User: The target is 7,8-dihydroneopterin aldolase from Actinomycetota.

Target sequence: MSGVADRIALTGLRARGFHGVFPEERRDGQDFVTDVVVHLDVAPAAATDDLSLTVNYAEVAGAVLEVVTGEPVDLIETVAERIARSVLDSQPVAAAVDVTVHKPGAPIEADFADVAVTVSRSRP

Starting nanobody: QVQLVESGGGLVQPRGSLRLSCAASGFTSDIIVLSWYRQAPGKEREMVSTINIILNKKNYSDSVKGRFTISRDNAKNTVYLHMNSLKPEDTAVYYCNANIGLDAPWGQGTQVTVSS

Backbone model:
């Protein structure tokens, strides 16, 4: 399972969520942006033109939104972790996944464009 | 554009039942998750239930699990929240939300009041 070179990416998936430690975040919500990179060998699917042998992007998008719109948690690290586990559990062809969760509206008094966390997970 | 209309709220006695409706119109093919939230005055908006159309998964907050059921009528583009064994603490404005991007639409809400 290690050593796969191919990848499939979903980039910039936006959804409203209520994650965070500040009262305004829990009351009003904010947009979270998620990037998912799934590591796999695409050759079997490409050789046979067989959708069942590759990642289902709709299911990955579904998994992201399931977590982001779900019960609030304090940390985007937790959001990213749960997304990574959901993708690995639902996409058997995935050898590994990188999940980046962006929080561009984070209520921090500083001049910055974004706050993000990336988690990388593979099958045991 | 997607528009959401909630209905079915009202005044109900404790242990009573209600069915809320969230009717979606417009470009509904972009909807992945439909959610019910509720907000009592002065409190945070909290997730009540979600239905993930892609994964065919339903979720419930711990406070409503076993009492509320979410369902979908594909033919009518409508999602329902069946509320049973209602308690005074369920009193809130209930909102439907469709997650389709940055400006995911909220409905106007429907008031549920459970008398004490």

Reply: All structures and binding outcomes here are computed predictions, not assay measurements.

User: The first trial is p.Asn52Arg/p.Leu102Asp. Binder Asn52 hydrogen-bonds to target Glu66 and the Gly62 backbone, while binder Leu102 rests against target Arg14 and Asp31. What happens?

Reply: The pair is predicted to impair binding. No reliable bound arrangement emerges, so contacts cannot explain why. The starting nanobody remains the working design.

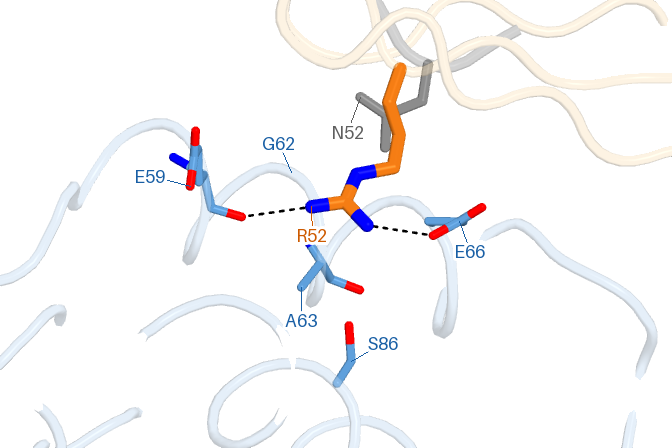
Binder p.Asn52Arg near target Gly62 and Glu66, with the old side chain gray, the new one orange and target residues blue. Throughout, dashed lines are the polar contacts of just the one model drawn; the text goes by what most predictions agree on, which may be fewer bonds.

User: What about p.Ser35Thr/p.Asn52Ser? It changes Asn52 again, along with CDR1's Ser35, which grazes target Thr69.

Reply: Predicted affinity is lower, and the binder's placement is uncertain. Serine may be too short to keep asparagine's hydrogen bonds, though either replacement could be responsible.

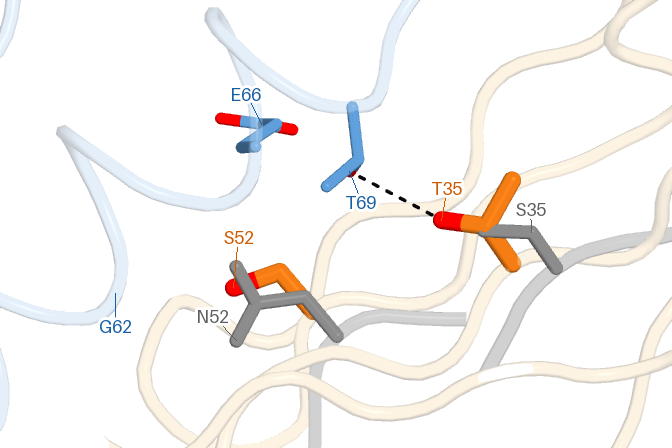
Binder p.Ser35Thr/p.Asn52Ser with target Gly62, Glu66 and Thr69.

User: And p.Ser35Asn alone, at that light contact with target Thr69?

Reply: This is expected to enhance affinity greatly, and it becomes the working design. Asn35 hydrogen-bonds to both the side chain and backbone of target Thr69, probably because its amide reaches farther than serine's hydroxyl. The binder shifts: its Tyr37 and Met47 engage target Gly70, while its Tyr37 leaves target Phe18 and its Glu44 leaves target Arg26.

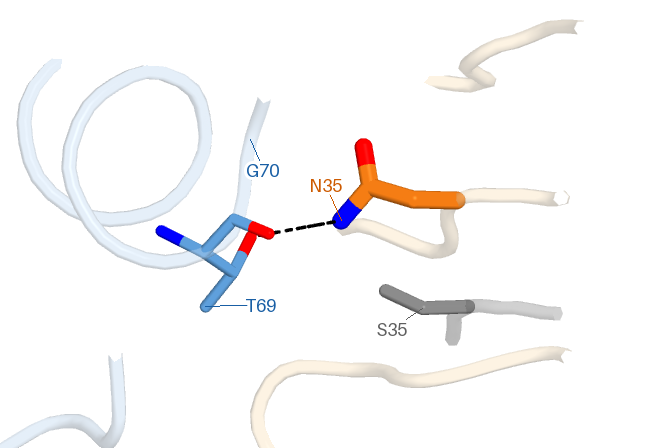
Binder p.Ser35Asn beside target Thr69 and Gly70.

User: Next is p.Leu55Trp/p.Asn97Leu. In CDR2, Leu55 lies against target Glu59 and Ala63; in CDR3, Asn97 hydrogen-bonds to the target's Thr69 backbone.

Reply: Predicted affinity is much lower. Trp55 adds target Ser90, and Leu97 touches target Arg16, Phe18 and Thr69, but its side chain cannot hydrogen-bond. Binder Asn59 also loses its bond to target Glu66. The added packing apparently fails to repay the lost polar contacts.

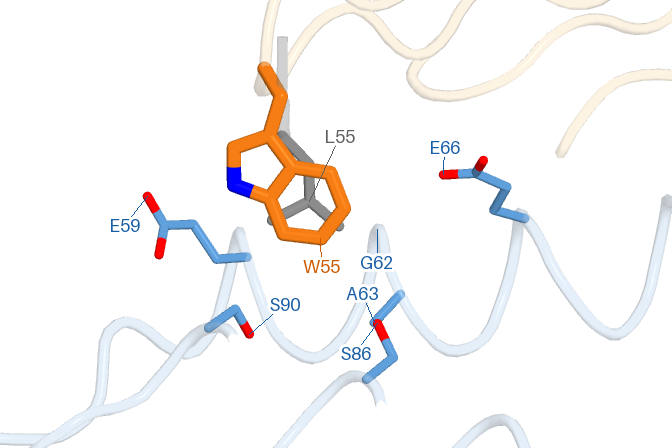
Binder p.Leu55Trp near target Glu59, Ala63 and Ser90.

User: How does p.Asn52Asp/p.Ala104Asp fare? Binder Asn52 bonds to target Gly62 and Glu66, and CDR3's Ala104 just brushes target Arg16.

Reply: It is predicted to impair binding severely, leaving no dependable pose. A carboxylate at position 52 might repel target Glu66, but that effect is not isolated.

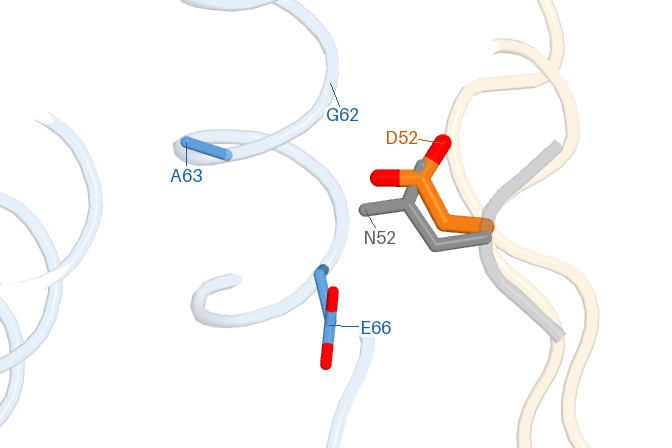
Binder p.Asn52Asp laid onto the earlier pose, near target Gly62 and Glu66.

User: Consider p.Asn35Arg/p.Thr50Phe. Binder Asn35 bonds to target Thr69, and CDR2's Thr50 sits against target Glu66.

Reply: Together they are expected to reduce affinity sharply. Arg35 still bonds to target Thr69 and adds the Glu66 backbone, while Phe50 keeps threonine's contact. However, the binder's Tyr37 loses its bonds to the target's Thr69 and Gly70 backbone, and binder Met47 leaves Gly70. The bulkier pair may push these framework residues away.

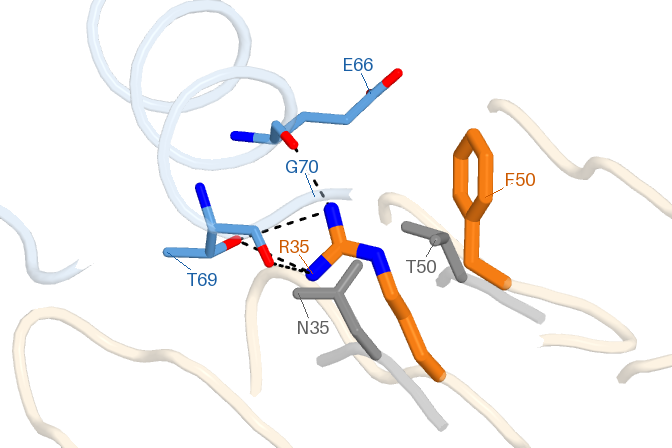
Binder p.Asn35Arg/p.Thr50Phe with target Glu66, Thr69 and Gly70.

User: What of p.Lys57Arg/p.Asn99Gln? CDR2's Lys57 forms a salt bridge with target Glu66, and CDR3's Asn99 touches target Leu65.

Reply: Predicted affinity is higher, so both enter the working design. Arg57 keeps the bridge and hydrogen-bonds to target Ser86, while Gln99 spans target Leu65 and Thr69. Framework Arg45 gains target Phe18 and the Arg27 backbone, although binder Thr50 and Asn97 lose contacts. Arginine's branched, charged tip can serve neighboring partners at once, which may help, but neither replacement earns sole credit.

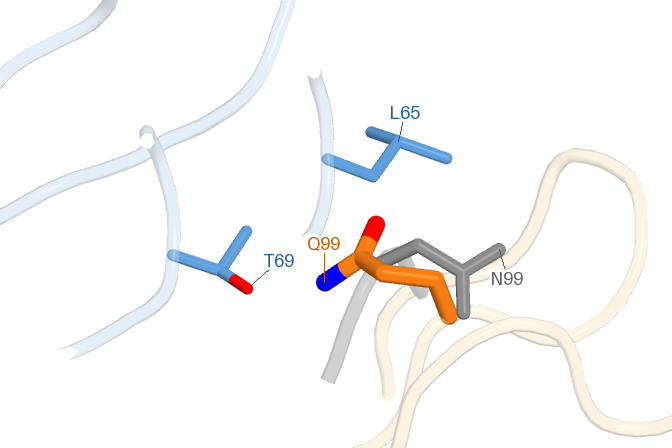
Binder p.Asn99Gln beside target Leu65 and Thr69.

User: Then comes p.Ile32Tyr/p.Ile54Val. CDR1's Ile32 contacts target Leu65, and CDR2's Ile54 contacts target Glu59.

Reply: This pair is predicted to improve binding and is carried forward. Tyr32 lies along the target helix over Ala58, Ala61, Gly62 and Leu65, whereas Val54 only skims it. Small alanine and glycine residues plausibly leave room for a flat ring, though the replacements are not separated here. Binder Gln99 trades target Thr69 for Ala15 and the Arg16 backbone, and binder Ala104 settles against that arginine.

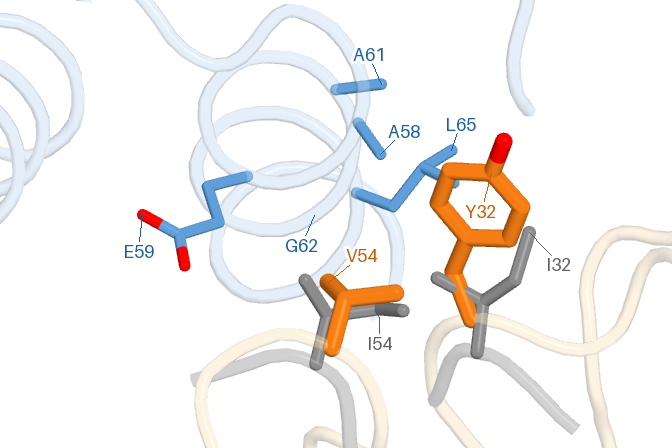
Binder p.Ile32Tyr/p.Ile54Val with target Ala58, Glu59, Ala61, Gly62 and Leu65.

User: Suppose p.Tyr32Arg/p.Arg57Trp replaces that ring on the helix and the arginine bridging to target Glu66?

Reply: Predicted affinity is far lower, and the binder cannot be placed with confidence. Giving up both aromatic packing and a salt bridge is a likely cause.

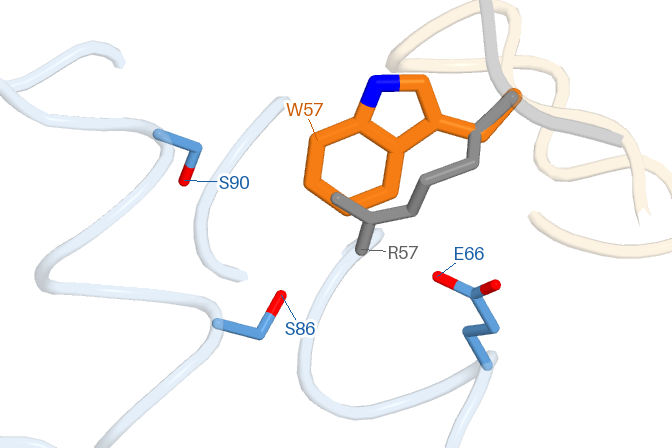
Binder p.Arg57Trp overlaid on the earlier pose, near target Glu66, Ser86 and Ser90.

User: And p.Asn35Lys/p.Arg57Glu? Binder Asn35 holds target Thr69, while binder Arg57 holds target Glu66 and Ser86.

Reply: These are expected to reduce affinity greatly. No trustworthy pose results, but Glu57 would presumably face a like charge in target Glu66, and lysine cannot accept hydrogen bonds as asparagine can.

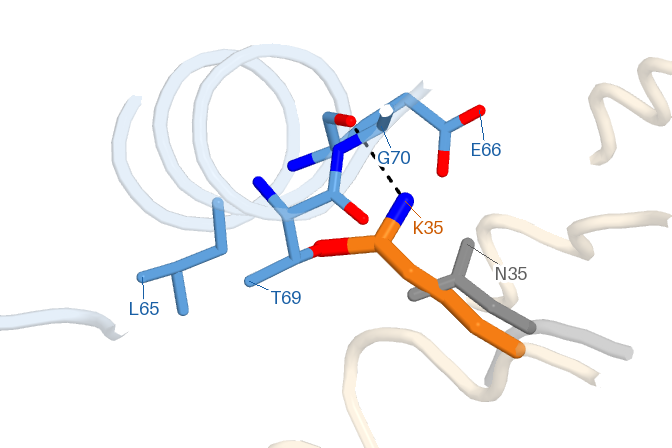
Binder p.Asn35Lys near target Glu66, Thr69 and Gly70.

User: In p.Asn52Trp/p.Arg57Gln, both outgoing residues engage target Glu66. What is the prediction?

Reply: The combination is predicted to impair binding heavily, with the bound geometry unresolved. Tryptophan may crowd the helix, and neutral glutamine cannot form a salt bridge.

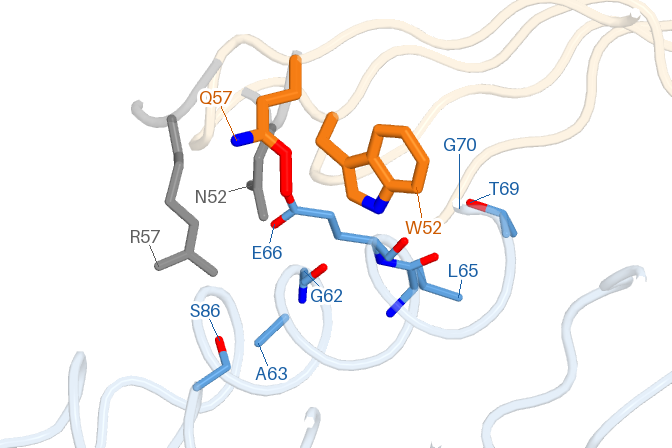
Binder p.Asn52Trp/p.Arg57Gln with target Gly62, Glu66 and Ser86.

User: What does p.Leu55Gln do, where the binder's leucine leans on target Glu59 and Ala63?

Reply: It is expected to reduce affinity. Gln55 keeps target Glu59, which binder Val54 now also presses against, but loses target Ala63. Leucine probably suits that alanine's methyl group better than a polar amide does.

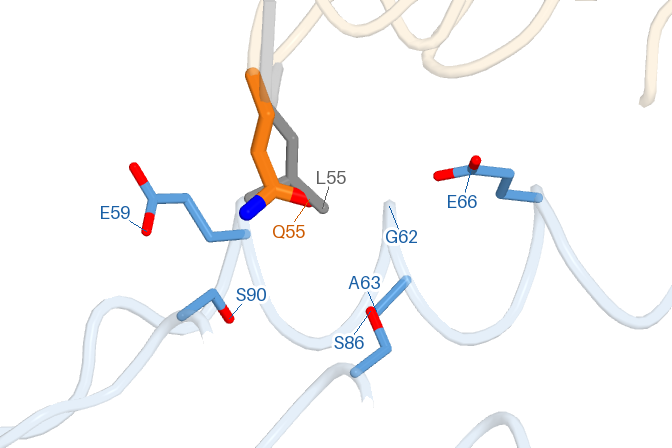
Binder p.Leu55Gln beside target Glu59 and Ala63.

User: How about p.Asn35Ser, restoring the original residue where asparagine bonds to target Thr69?

Reply: Predicted affinity is much lower. Ser35 hardly reaches Thr69, and those hydrogen bonds vanish. Binder Arg45 and Ala104 also lose their packing against target Phe18 and Arg16, respectively. This single reversal supports the idea that Asn35 anchors the interface.

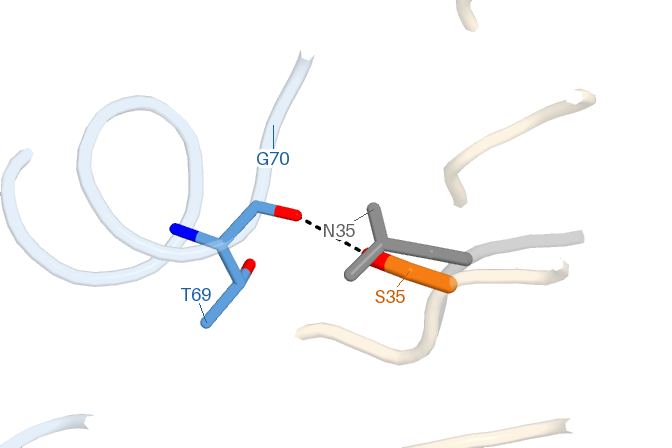
Binder p.Asn35Ser with target Thr69 and Gly70.

User: Now p.Ala104Pro, where the binder's alanine rests on target Arg16.

Reply: The replacement is predicted to impair binding. Pro104 makes no lasting target contact, and binder Arg45 slips off target Phe18. Proline's constrained backbone may reshape CDR3.

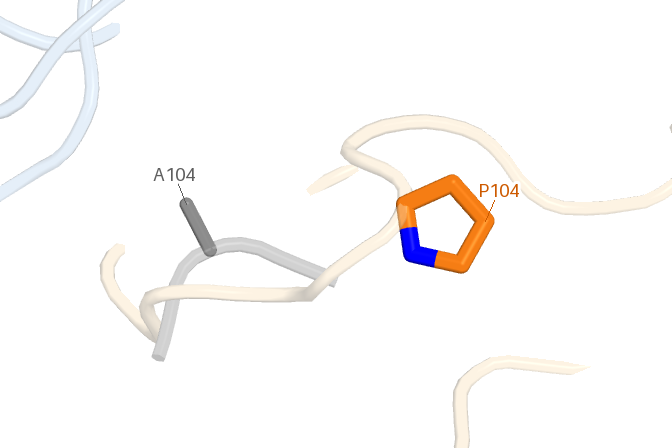
Binder p.Ala104Pro, with the old binder laid onto the new pose and no target residue close enough to draw.

User: What about p.Asn52Gln, lengthening the amide side chain that bonds to target Gly62 and Glu66?

Reply: It is expected to reduce affinity steeply, and no convincing pose remains. Since only a methylene is added, the site seems to depend on asparagine's exact reach.

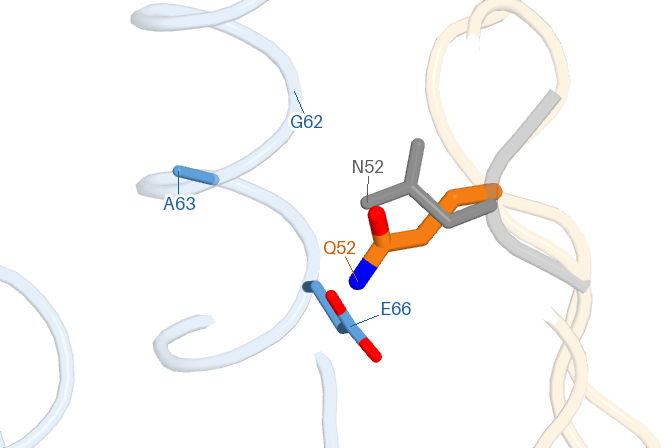
Binder p.Asn52Gln superimposed on the earlier pose, near target Gly62, Ala63 and Glu66.

User: Take p.Tyr32Ile/p.Gly101Val. Binder Tyr32 covers the target helix from Ala58 to Leu65, and CDR3's Gly101 grazes target Arg14.

Reply: Here predicted affinity is lower. Ile32 retains only target Leu65, and Val101 finds no steady partner. Binder Asn35 and Tyr37 lose bonds to the target backbone at Thr69 and Gly70, respectively. That fits a useful role for the ring, although Val101 may share the blame.

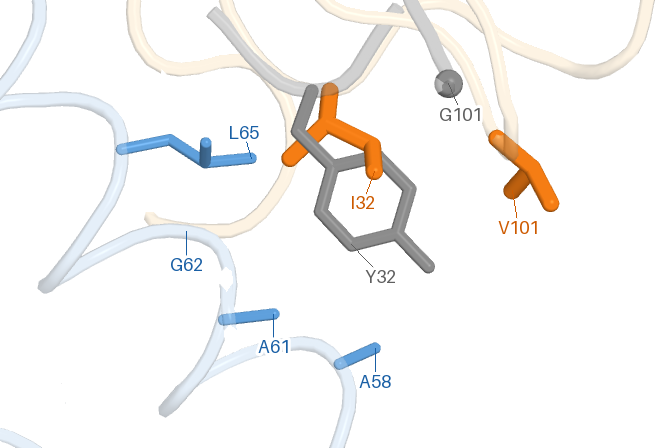
Binder p.Tyr32Ile/p.Gly101Val with target Ala58, Ala61, Gly62 and Leu65.

User: And p.Leu55Thr/p.Gln99His? Binder Leu55 touches target Glu59 and Ala63; binder Gln99 touches target Ala15 and Leu65 and bonds to the Arg16 backbone.

Reply: They are predicted to impair binding greatly. Thr55 scarcely meets target Glu59, while His99 lies against target Leu65 and Thr69 without the Ala15 contact or Arg16 bond. Binder Asn35 and Tyr37 again lose bonds to the target backbone. Reduced reach at either replaced position may loosen the wider fit.

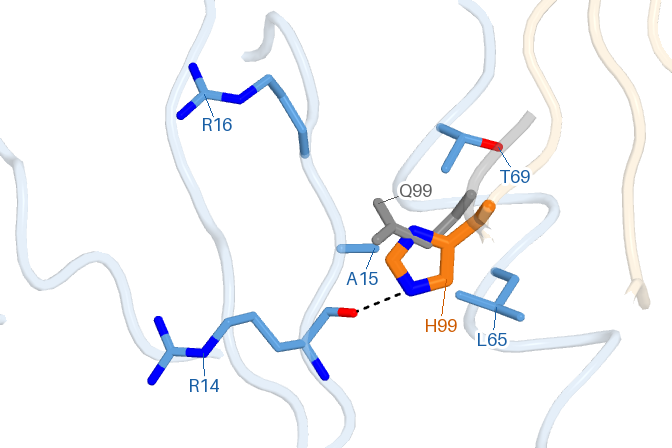
Binder p.Gln99His near target Ala15, Arg16, Leu65 and Thr69.

User: Which design comes out best overall?

Reply: The working design carrying p.Ile32Tyr/p.Ser35Asn/p.Ile54Val/p.Lys57Arg/p.Asn99Gln does. Its predicted affinity is far higher than the starting nanobody's, and its interface is modelled with confidence.

Final sequence: QVQLVESGGGLVQPRGSLRLSCAASGFTSDIYVLNWYRQAPGKEREMVSTINIVLNRKNYSDSVKGRFTISRDNAKNTVYLHMNSLKPEDTAVYYCNAQIGLDAPWGQGTQVTVSS

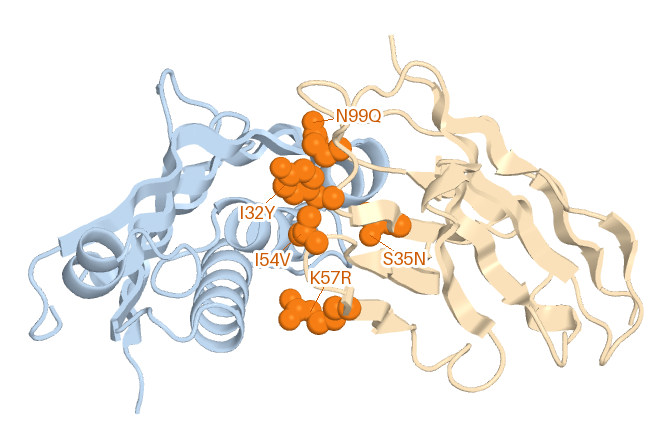
The whole final complex, with the target pale blue, the binder pale orange and side chains that differ from the start as orange spheres.

User: What does this target want from a binder?

Reply: The predictions favor well-fitted polar contacts along the target's Gly62 to Gly70 stretch. Single replacements give the clearest support to asparagine at binder position 35, bonding to target Thr69, and at 52, bonding to target Gly62 and Glu66. They also favor leucine at 55, against target Ala63, and alanine over proline at 104, beside target Arg16.

Paired replacements suggest tyrosine at binder position 32 along the helix, arginine at 57 facing target Glu66 and Ser86, and glutamine at 99 reaching the target's Arg16 backbone. Framework Tyr37, Arg45 and Met47 supply further contacts that appear worth preserving.

The predictions argue against resizing either asparagine or making position 55 polar and, less directly, against placing acids near target Glu66, removing the positive charge at binder position 57, or adding bulk at the cost of hydrogen bonds.